# Binder replacements against a Hyphomicrobiales DUF4365 domain-containing protein

The target is a DUF4365 domain-containing protein from Hyphomicrobiales.

Target sequence: METQAQERFLRPTSTQTGQIAEASVASGLILASGGRLAPFRPFADDDGIDLLIYDKATRRSVPVQVKARTGLDNDRTGTVQFDVRLATFAAEGAGFIAAVLMDGAAVRLAWLIPTEEFAEVARSGKEKLVMVASAKPGSSDRYRAWRHDGMTSLAGALINHFEHATG

Starting minibinder: MTLEELLEKIKEKVSGVKNFSGFEFKLVQVYSENDDELVDAIAVRKESSDIEYPVENIDEDWTEDDIDEIVFIILDNFD

All structures and binding effects described here come from computation, not experiment.

## Tyr31→Met + Glu33→Lys + Asn77→His

In the starting binder, Tyr31 rests against target Arg11, loop residue Glu33 hydrogen-bonds to target Thr70 beside Arg69, and helix residue Asn77 lies on target Gly78. The mutant is predicted to be strongly deleterious. It has no reliable binding mode, so the responsible replacement is unclear.

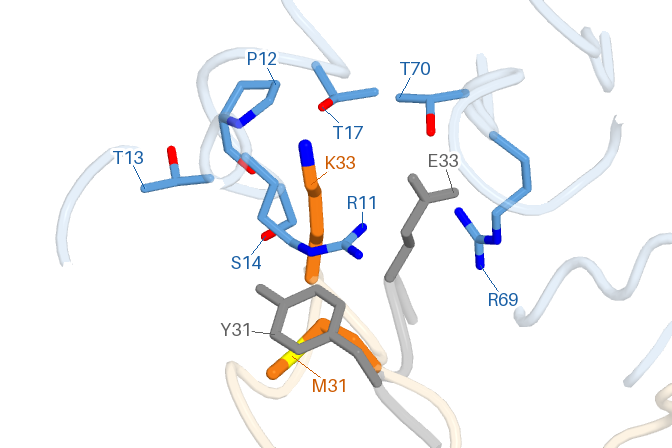
Glu33→Lys and Tyr31→Met overlaid on the earlier pose near target Arg11, Arg69 and Thr70, with old side chains gray, new ones orange and target residues blue. Throughout, dashed lines are the polar contacts of just the one model drawn; a bond that most other predictions lack is treated as absent in the text.

## Asn34→Tyr + Ile73→Phe

The binder's Asn34 hydrogen-bonds to target Arg69 and the backbone of Gln81 and Asp83, while its Ile73 sits against target Thr79, Val132 and Ala133. This pair ranks far below the start. No placement is dependable; aromatic rings may be too bulky for either site.

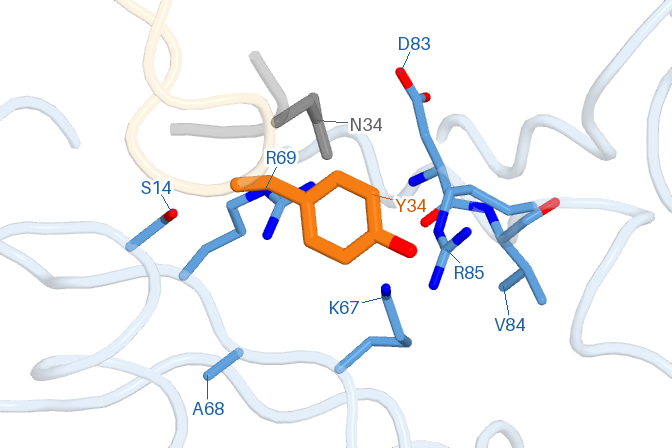
Asn34→Tyr overlaid on the earlier pose near target Arg69 and Asp83.

## Val55→His + Trp62→Asp

Both are binder loop positions: Val55 grazes target Gln81, and Trp62 leans on target Arg123. The change is expected to hurt badly. The complex becomes uncertain, perhaps because the loop loses hydrophobic support.

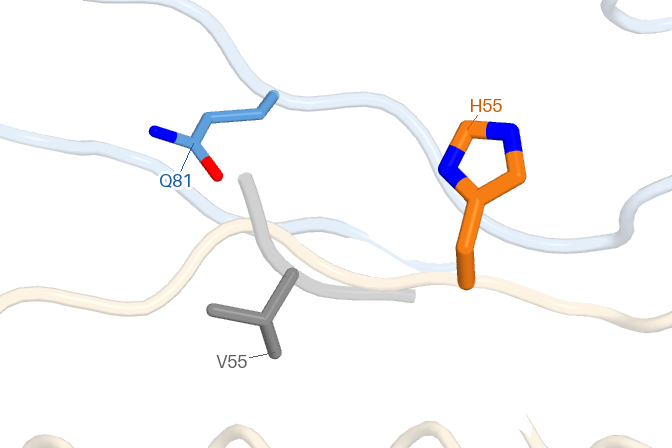
Val55→His overlaid on the earlier pose beside target Gln81.

## Glu69→Asp + Asp76→Trp

On the binder's second helix, Glu69 forms a salt bridge with target Arg142 close to the like-charged Asp141. Binder Asp76 hydrogen-bonds to target Ser139 and, through its backbone, Lys136. The mutant ranks much lower than the start. Its pose is unresolved, though a large indole plausibly fits this polar patch poorly.

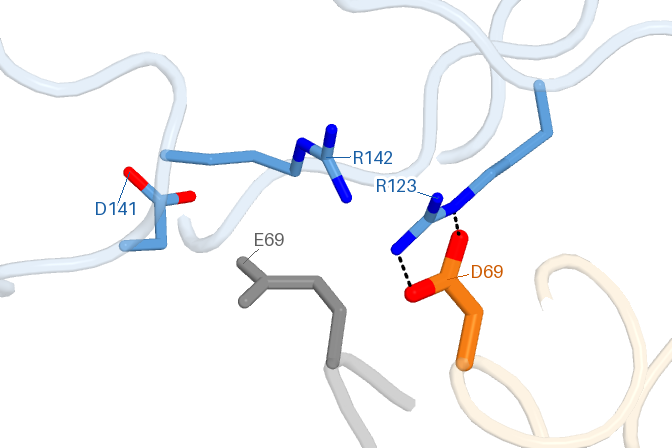
Glu69→Asp with target Arg123, Asp141 and Arg142.

## Ile51→Gln + Asp76→Ser

Binder strand residue Ile51 only brushes target Arg76, and binder Asp76 bonds to the target's Lys136 and Ser139. The replacements are predicted to be deleterious, leaving the start as the best design so far. Without a trustworthy pose, one can only suggest that binder position 76 benefits from an acid.

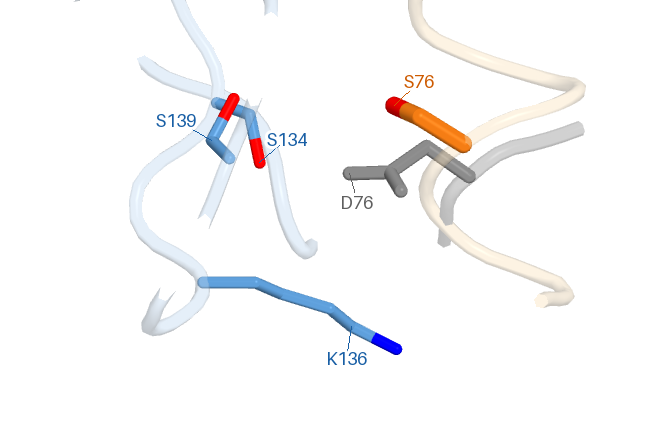
Asp76→Ser with target Ser134, Lys136 and Ser139.

## Glu52→Gln + Glu56→Ser

Glu52, on the binder's third strand, skims the target loop from Arg76 to Gly78. Binder Glu56 lies against target Gln81 and bonds to it through its backbone. This mutant is expected to help, and it becomes the best design so far.

Gln52 settles onto target Thr77 and Gly78 and hydrogen-bonds to Thr79, while Ser56 keeps the backbone bond. Binder Asn57 and Asp59 also reach target Lys128. A neutral amide may suit this uncharged stretch better than an acid, although either replacement could supply the gain.

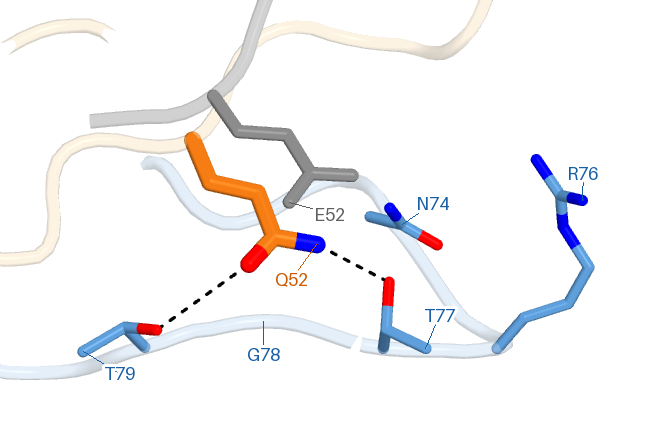
Glu52→Gln with target Thr77, Gly78 and Thr79.

## Asp35→Glu + Tyr53→Phe + Asp66→Ala

Binder Asp35 sits near the like-charged target Asp83, Tyr53 scarcely meets target Thr79, and Asp66 pairs with target Arg142 while resting on Arg123. The combination is predicted to be highly damaging relative to the best design so far.

Glu35 gains a salt bridge to target Lys128 but remains near Asp83, and Phe53 reaches target Val132. Ala66 cannot pair with arginine, and binder Tyr31 leaves target Arg11. These losses may outweigh the additions.

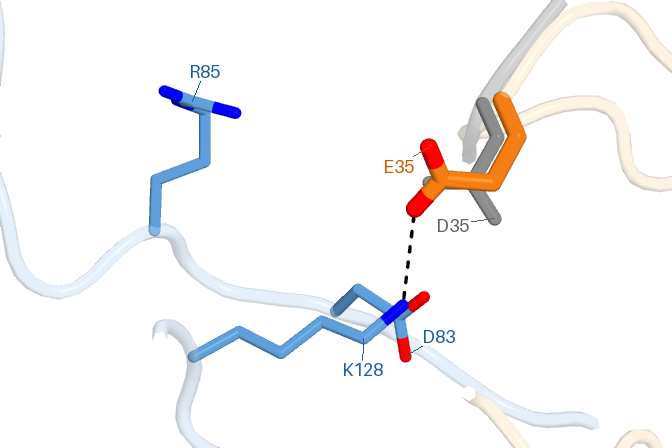
Asp35→Glu with target Asp83, Arg85 and Lys128.

## Gln52→Thr + Tyr53→Phe

Binder Gln52 covers target Thr77 and Gly78 and bonds to Thr79, which binder Tyr53 touches lightly. The mutant ranks worse and is dropped. Thr52 makes only glancing contact and Phe53 nothing lasting, suggesting that threonine is too short to replace the amide.

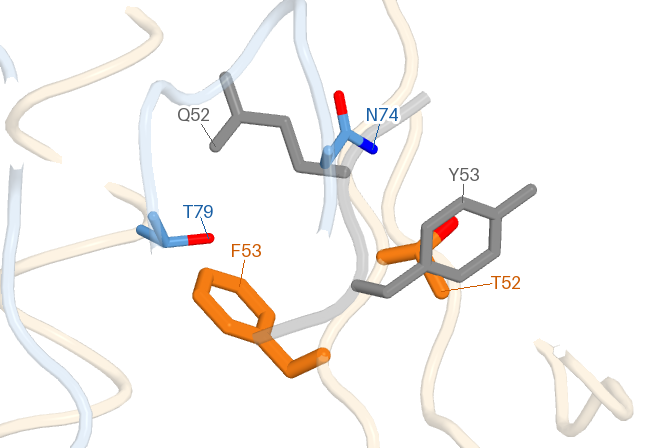
Gln52→Thr and Tyr53→Phe near target Asn74 and Thr79, with the old binder overlaid on the new pose.

## Glu33→Asp + Phe72→Val + Asp79→Glu

Binder Glu33 pairs with target Arg69 and bonds to Thr70. Phe72 lies across target Ser140 and Asp141, and the binder's terminal Asp79 grazes target Lys136. These replacements are expected to hurt.

Asp33 keeps the salt bridge but loses packing and the bond to target Thr70's backbone. Val72 no longer holds the target. Glu79 pairs with target Lys136, apparently too little compensation for the shortened side chains.

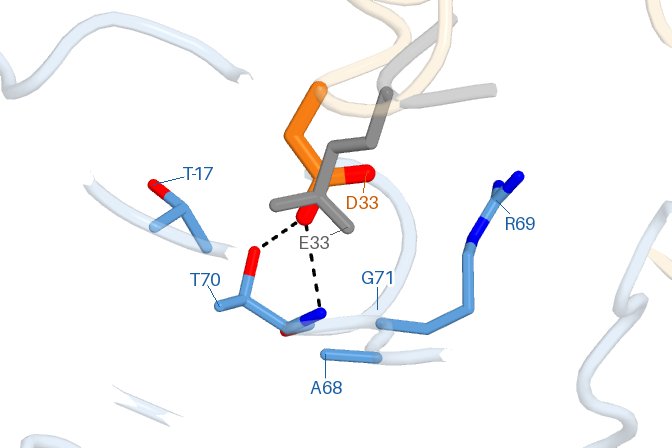
Glu33→Asp with target Arg69, Thr70 and Gly71.

## Val55→Ile + Ile73→Tyr

Binder Val55 is marginal to target Gln81, whereas Ile73 nestles among target Thr79, Val132, Ala133, Ser134 and Asp141. The pair ranks below the best design so far. Ile55 makes no stable contact. Tyr73 bonds to target Val132's backbone, but binder residues 33, 34 and 36 lose contacts, possibly because the ring alters how the binder sits.

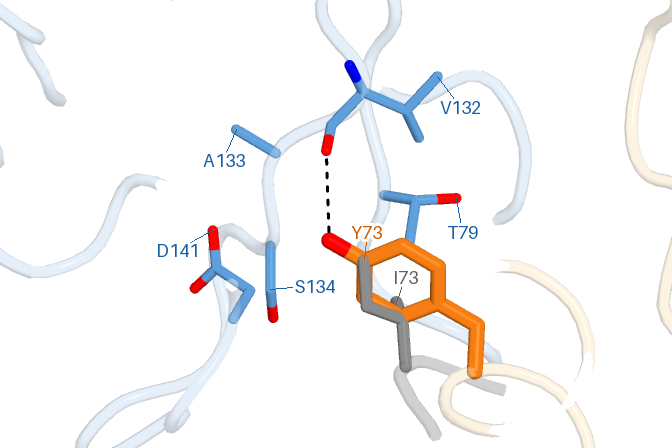
Ile73→Tyr with target Thr79, Val132 and Ser134.

## Asp66→Asn + Ile73→Tyr

The binder's Asp66 pairs with target Arg142, and its Ile73 occupies the patch around target Thr79 and Val132. The outcome is predicted to be deleterious. Asn66 loses the salt bridge, while Tyr73 bonds to target Asp141 and the Val132 backbone. The binder shifts and releases target Arg11, so local bonds may come at a wider cost.

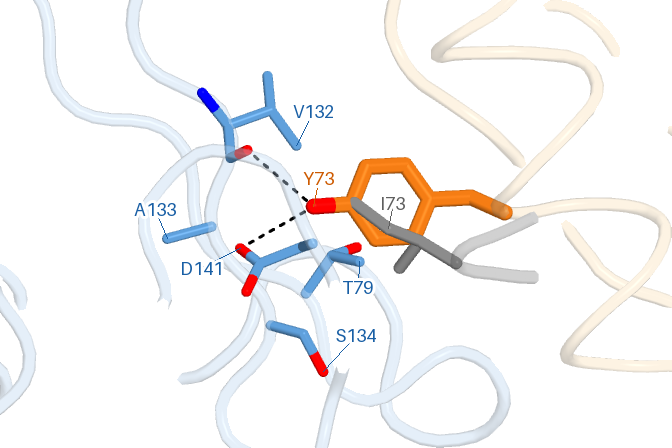
Ile73→Tyr with target Thr79, Val132 and Asp141.

## Glu33→Lys + Ile70→Ala + Phe72→Trp

Binder Glu33 holds target Arg69 and Thr70, Ile70 contacts target Val132, and Phe72 covers target Ser140 and Asp141. This mutant ranks far worse. No convincing complex emerges; the lost salt bridge and the altered helix packing are both possible causes.

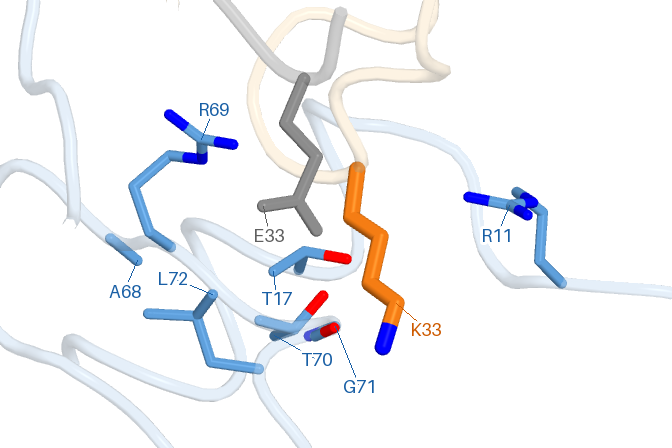
Glu33→Lys overlaid on the earlier pose near target Arg69 and Thr70.

## Asp76→Glu + Asn77→Asp

Near the binder's C-terminus, Asp76 pairs with target Lys136, and Asn77 bonds to target Thr79 and Ser134 beside Gly78. The mutant is predicted to be advantageous, and both replacements enter the best design so far.

Glu76 hydrogen-bonds to target Ser139 and the Ser140 backbone, while Asp77 keeps only faint contacts. The pose shifts: binder Tyr31 bonds to target Arg11, and Glu33 leaves target Arg69. The longer acid may reach the serine loop better, but its contribution is not isolated.

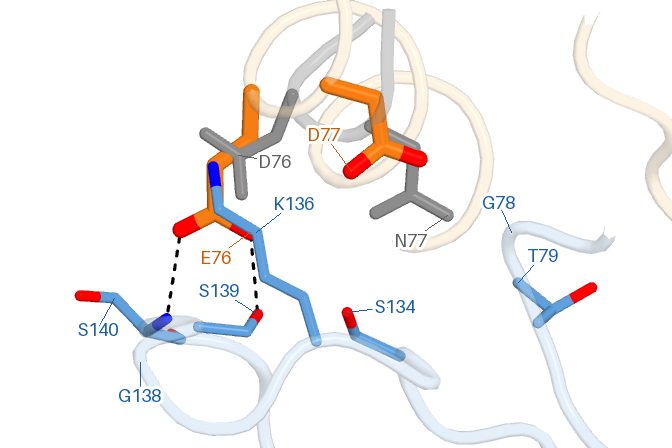
Asp76→Glu and Asn77→Asp with target Gly78, Lys136, Ser139 and Ser140.

## Gln52→Thr + Tyr53→Phe + Ile73→Tyr

Binder Gln52 now pairs backbone to backbone with target Arg76 and Gly78. Tyr53 rests on target Gly78 and Thr79, and Ile73 on target Thr79, Ser134 and Asp141. Replacing all three is expected to hurt severely.

Thr52 bonds to target Asn74 instead, Phe53 only skims target Thr77, and Tyr73 bonds to target Val132 in a shifted pose. Losing the backbone pairing is a likely cost.

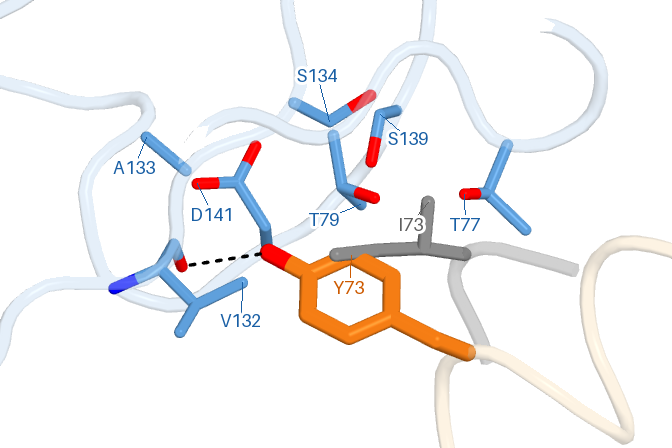
Ile73→Tyr with target Thr79, Val132 and Asp141.

## Pro54→Glu + Ile73→Tyr

Pro54, in the binder's third strand, sits on target Thr77, and Ile73 against target Thr79, Ser134 and Asp141. The mutant ranks lower than the best design so far. Glu54 pairs with target Arg69 and Tyr73 bonds to target Val132, but binder Asp35 loses its own bridge to Arg69. The new acid may merely displace an existing partner.

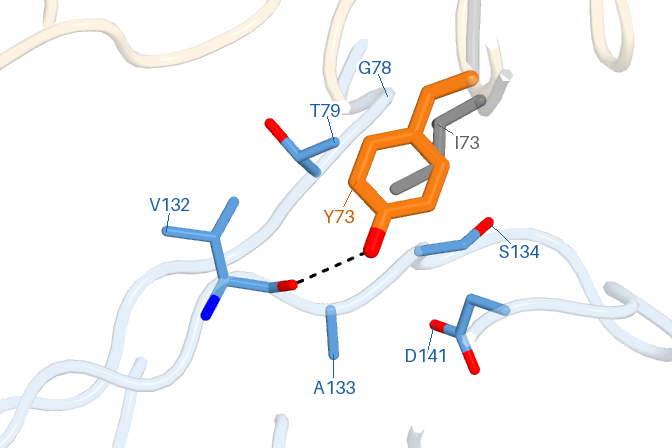
Ile73→Tyr with target Thr79, Val132, Ala133 and Ser134.

## Tyr31→Phe + Asp66→Lys + Ile73→Tyr

Binder Tyr31 hydrogen-bonds to target Arg11, Asp66 lies against target Arg123, and Ile73 contacts target Thr79, Ser134 and Asp141. The set is predicted to be very damaging.

Phe31, lacking the hydroxyl, leaves target Arg11, and Lys66 puts a positive charge against target Arg123. Tyr73 bonds to target Val132 and Asp141, but the binder shifts and its backbone pairing weakens. Each could contribute.

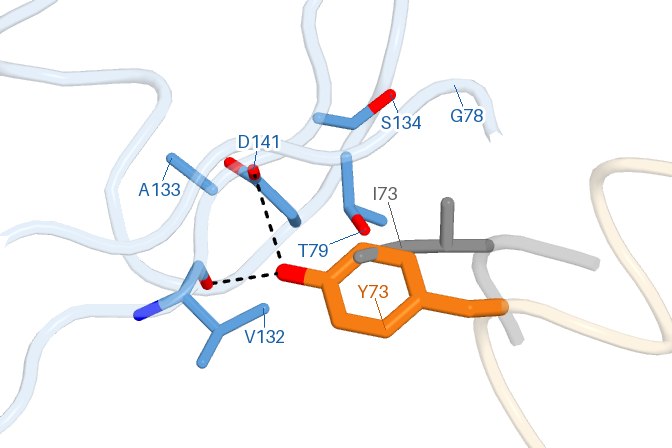
Ile73→Tyr with target Thr79, Val132 and Asp141.

## Glu33→Arg + Asn57→His + Glu69→Asn

Binder Glu33 now only rests on target Arg11, and Asn57 bonds to target Lys128. Binder Glu69 bonds to target Arg142's backbone, close to the acidic Asp141. The mutant is predicted to be beneficial and takes over as the best design so far.

Arg33 hydrogen-bonds to the backbone of target Thr70 and Leu72, and His57 engages target Gln81. Asn69 bonds to target Arg142 and the Val132 backbone, probably also relieving repulsion from Asp141. Unlike the Lys33 mutants, this one starts with no salt bridge to lose at position 33, and arginine offers more hydrogen-bond donors. The replacements' individual shares are unknown.

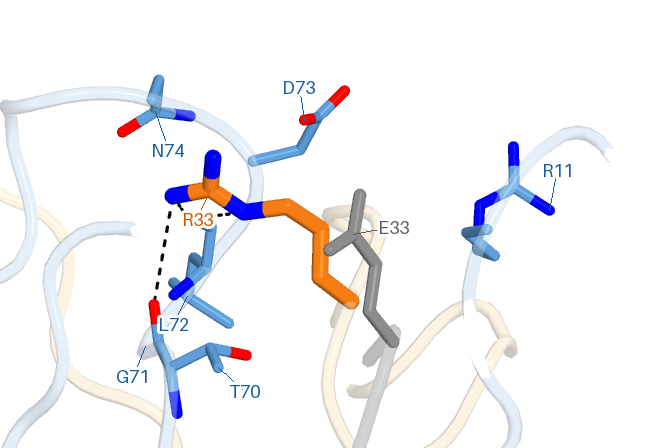
Glu33→Arg with target Thr70, Gly71 and Leu72.

## Asn34→Asp + Ile73→Tyr

Binder Asn34 leans on target Arg69, and Ile73 on target Thr79 and Ser134. This pair ranks worse and is not kept. Asp34 adds a salt bridge to target Arg69 and bonds to Thr70 and Gly71. However, Tyr73 bonds to target Val132's backbone while binder Asn69 loses its bond there, suggesting that they compete.

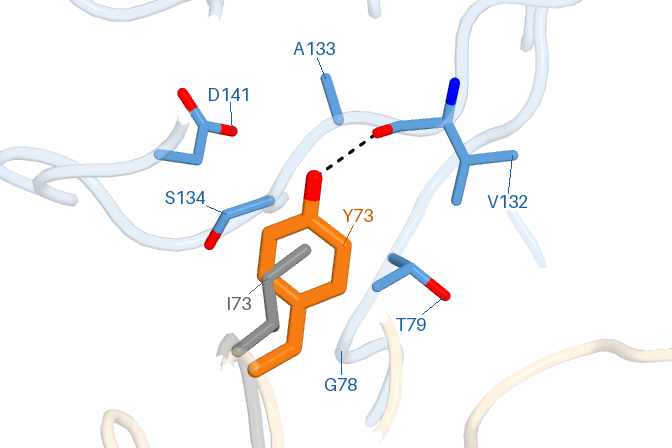
Ile73→Tyr with target Thr79, Val132, Ala133 and Ser134.

## Glu33→Arg + Glu52→Gln + Glu56→Ser + Asn57→His + Glu69→Asn + Asp76→Glu + Asn77→Asp

The best design overall carries these replacements. It ranks far above the start, with a confidently predicted interface.

Final minibinder: MTLEELLEKIKEKVSGVKNFSGFEFKLVQVYSRNDDELVDAIAVRKESSDIQYPVSHIDEDWTEDDIDNIVFIILEDFD

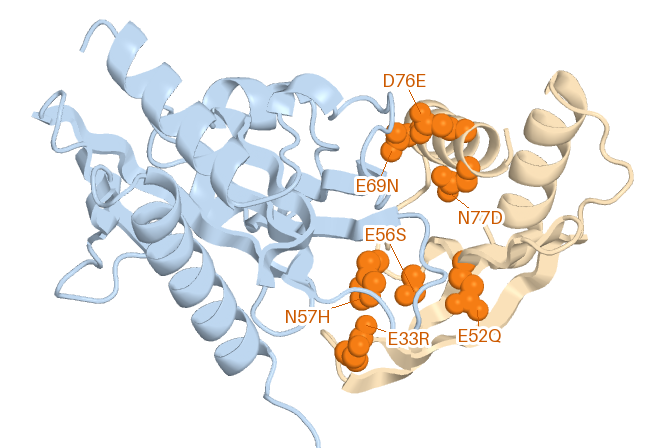
The final complex, with the target pale blue, the binder pale orange and side chains that differ from the start as orange spheres.

## What the target wants from a binder

The predictions favor a binder strand running along target residues 76 to 79, with Gln52 pairing its backbone and Tyr53 and Pro54 packing alongside. On the binder helix they favor a compact, hydrophobic Ile73 against target Thr79 and Ser134, an aromatic Phe72 over target Ser140 and Asp141, and a long acid, Glu76, at target Ser139.

Binder acids are favored facing the target's arginines: Asp35 at Arg69, Asp36 at Arg11, Asp50 at Arg76, Glu60 and Asp66 at Arg123, and Asp65 at Arg142. Elsewhere, hydrogen bonding appears to suit the surface: neutral binder Asn69 near target Asp141, Tyr31 at target Arg11, His57 at target Gln81, and Arg33 at the backbone of target Thr70 and Leu72.

The predictions disfavor binders with an aromatic ring at 73, Lys33, Thr52 with Phe53, or no acid at 66 or 76. Every such mutant ranks lower, often despite new bonds, although each also carries other replacements, so no single one is shown to be the cause.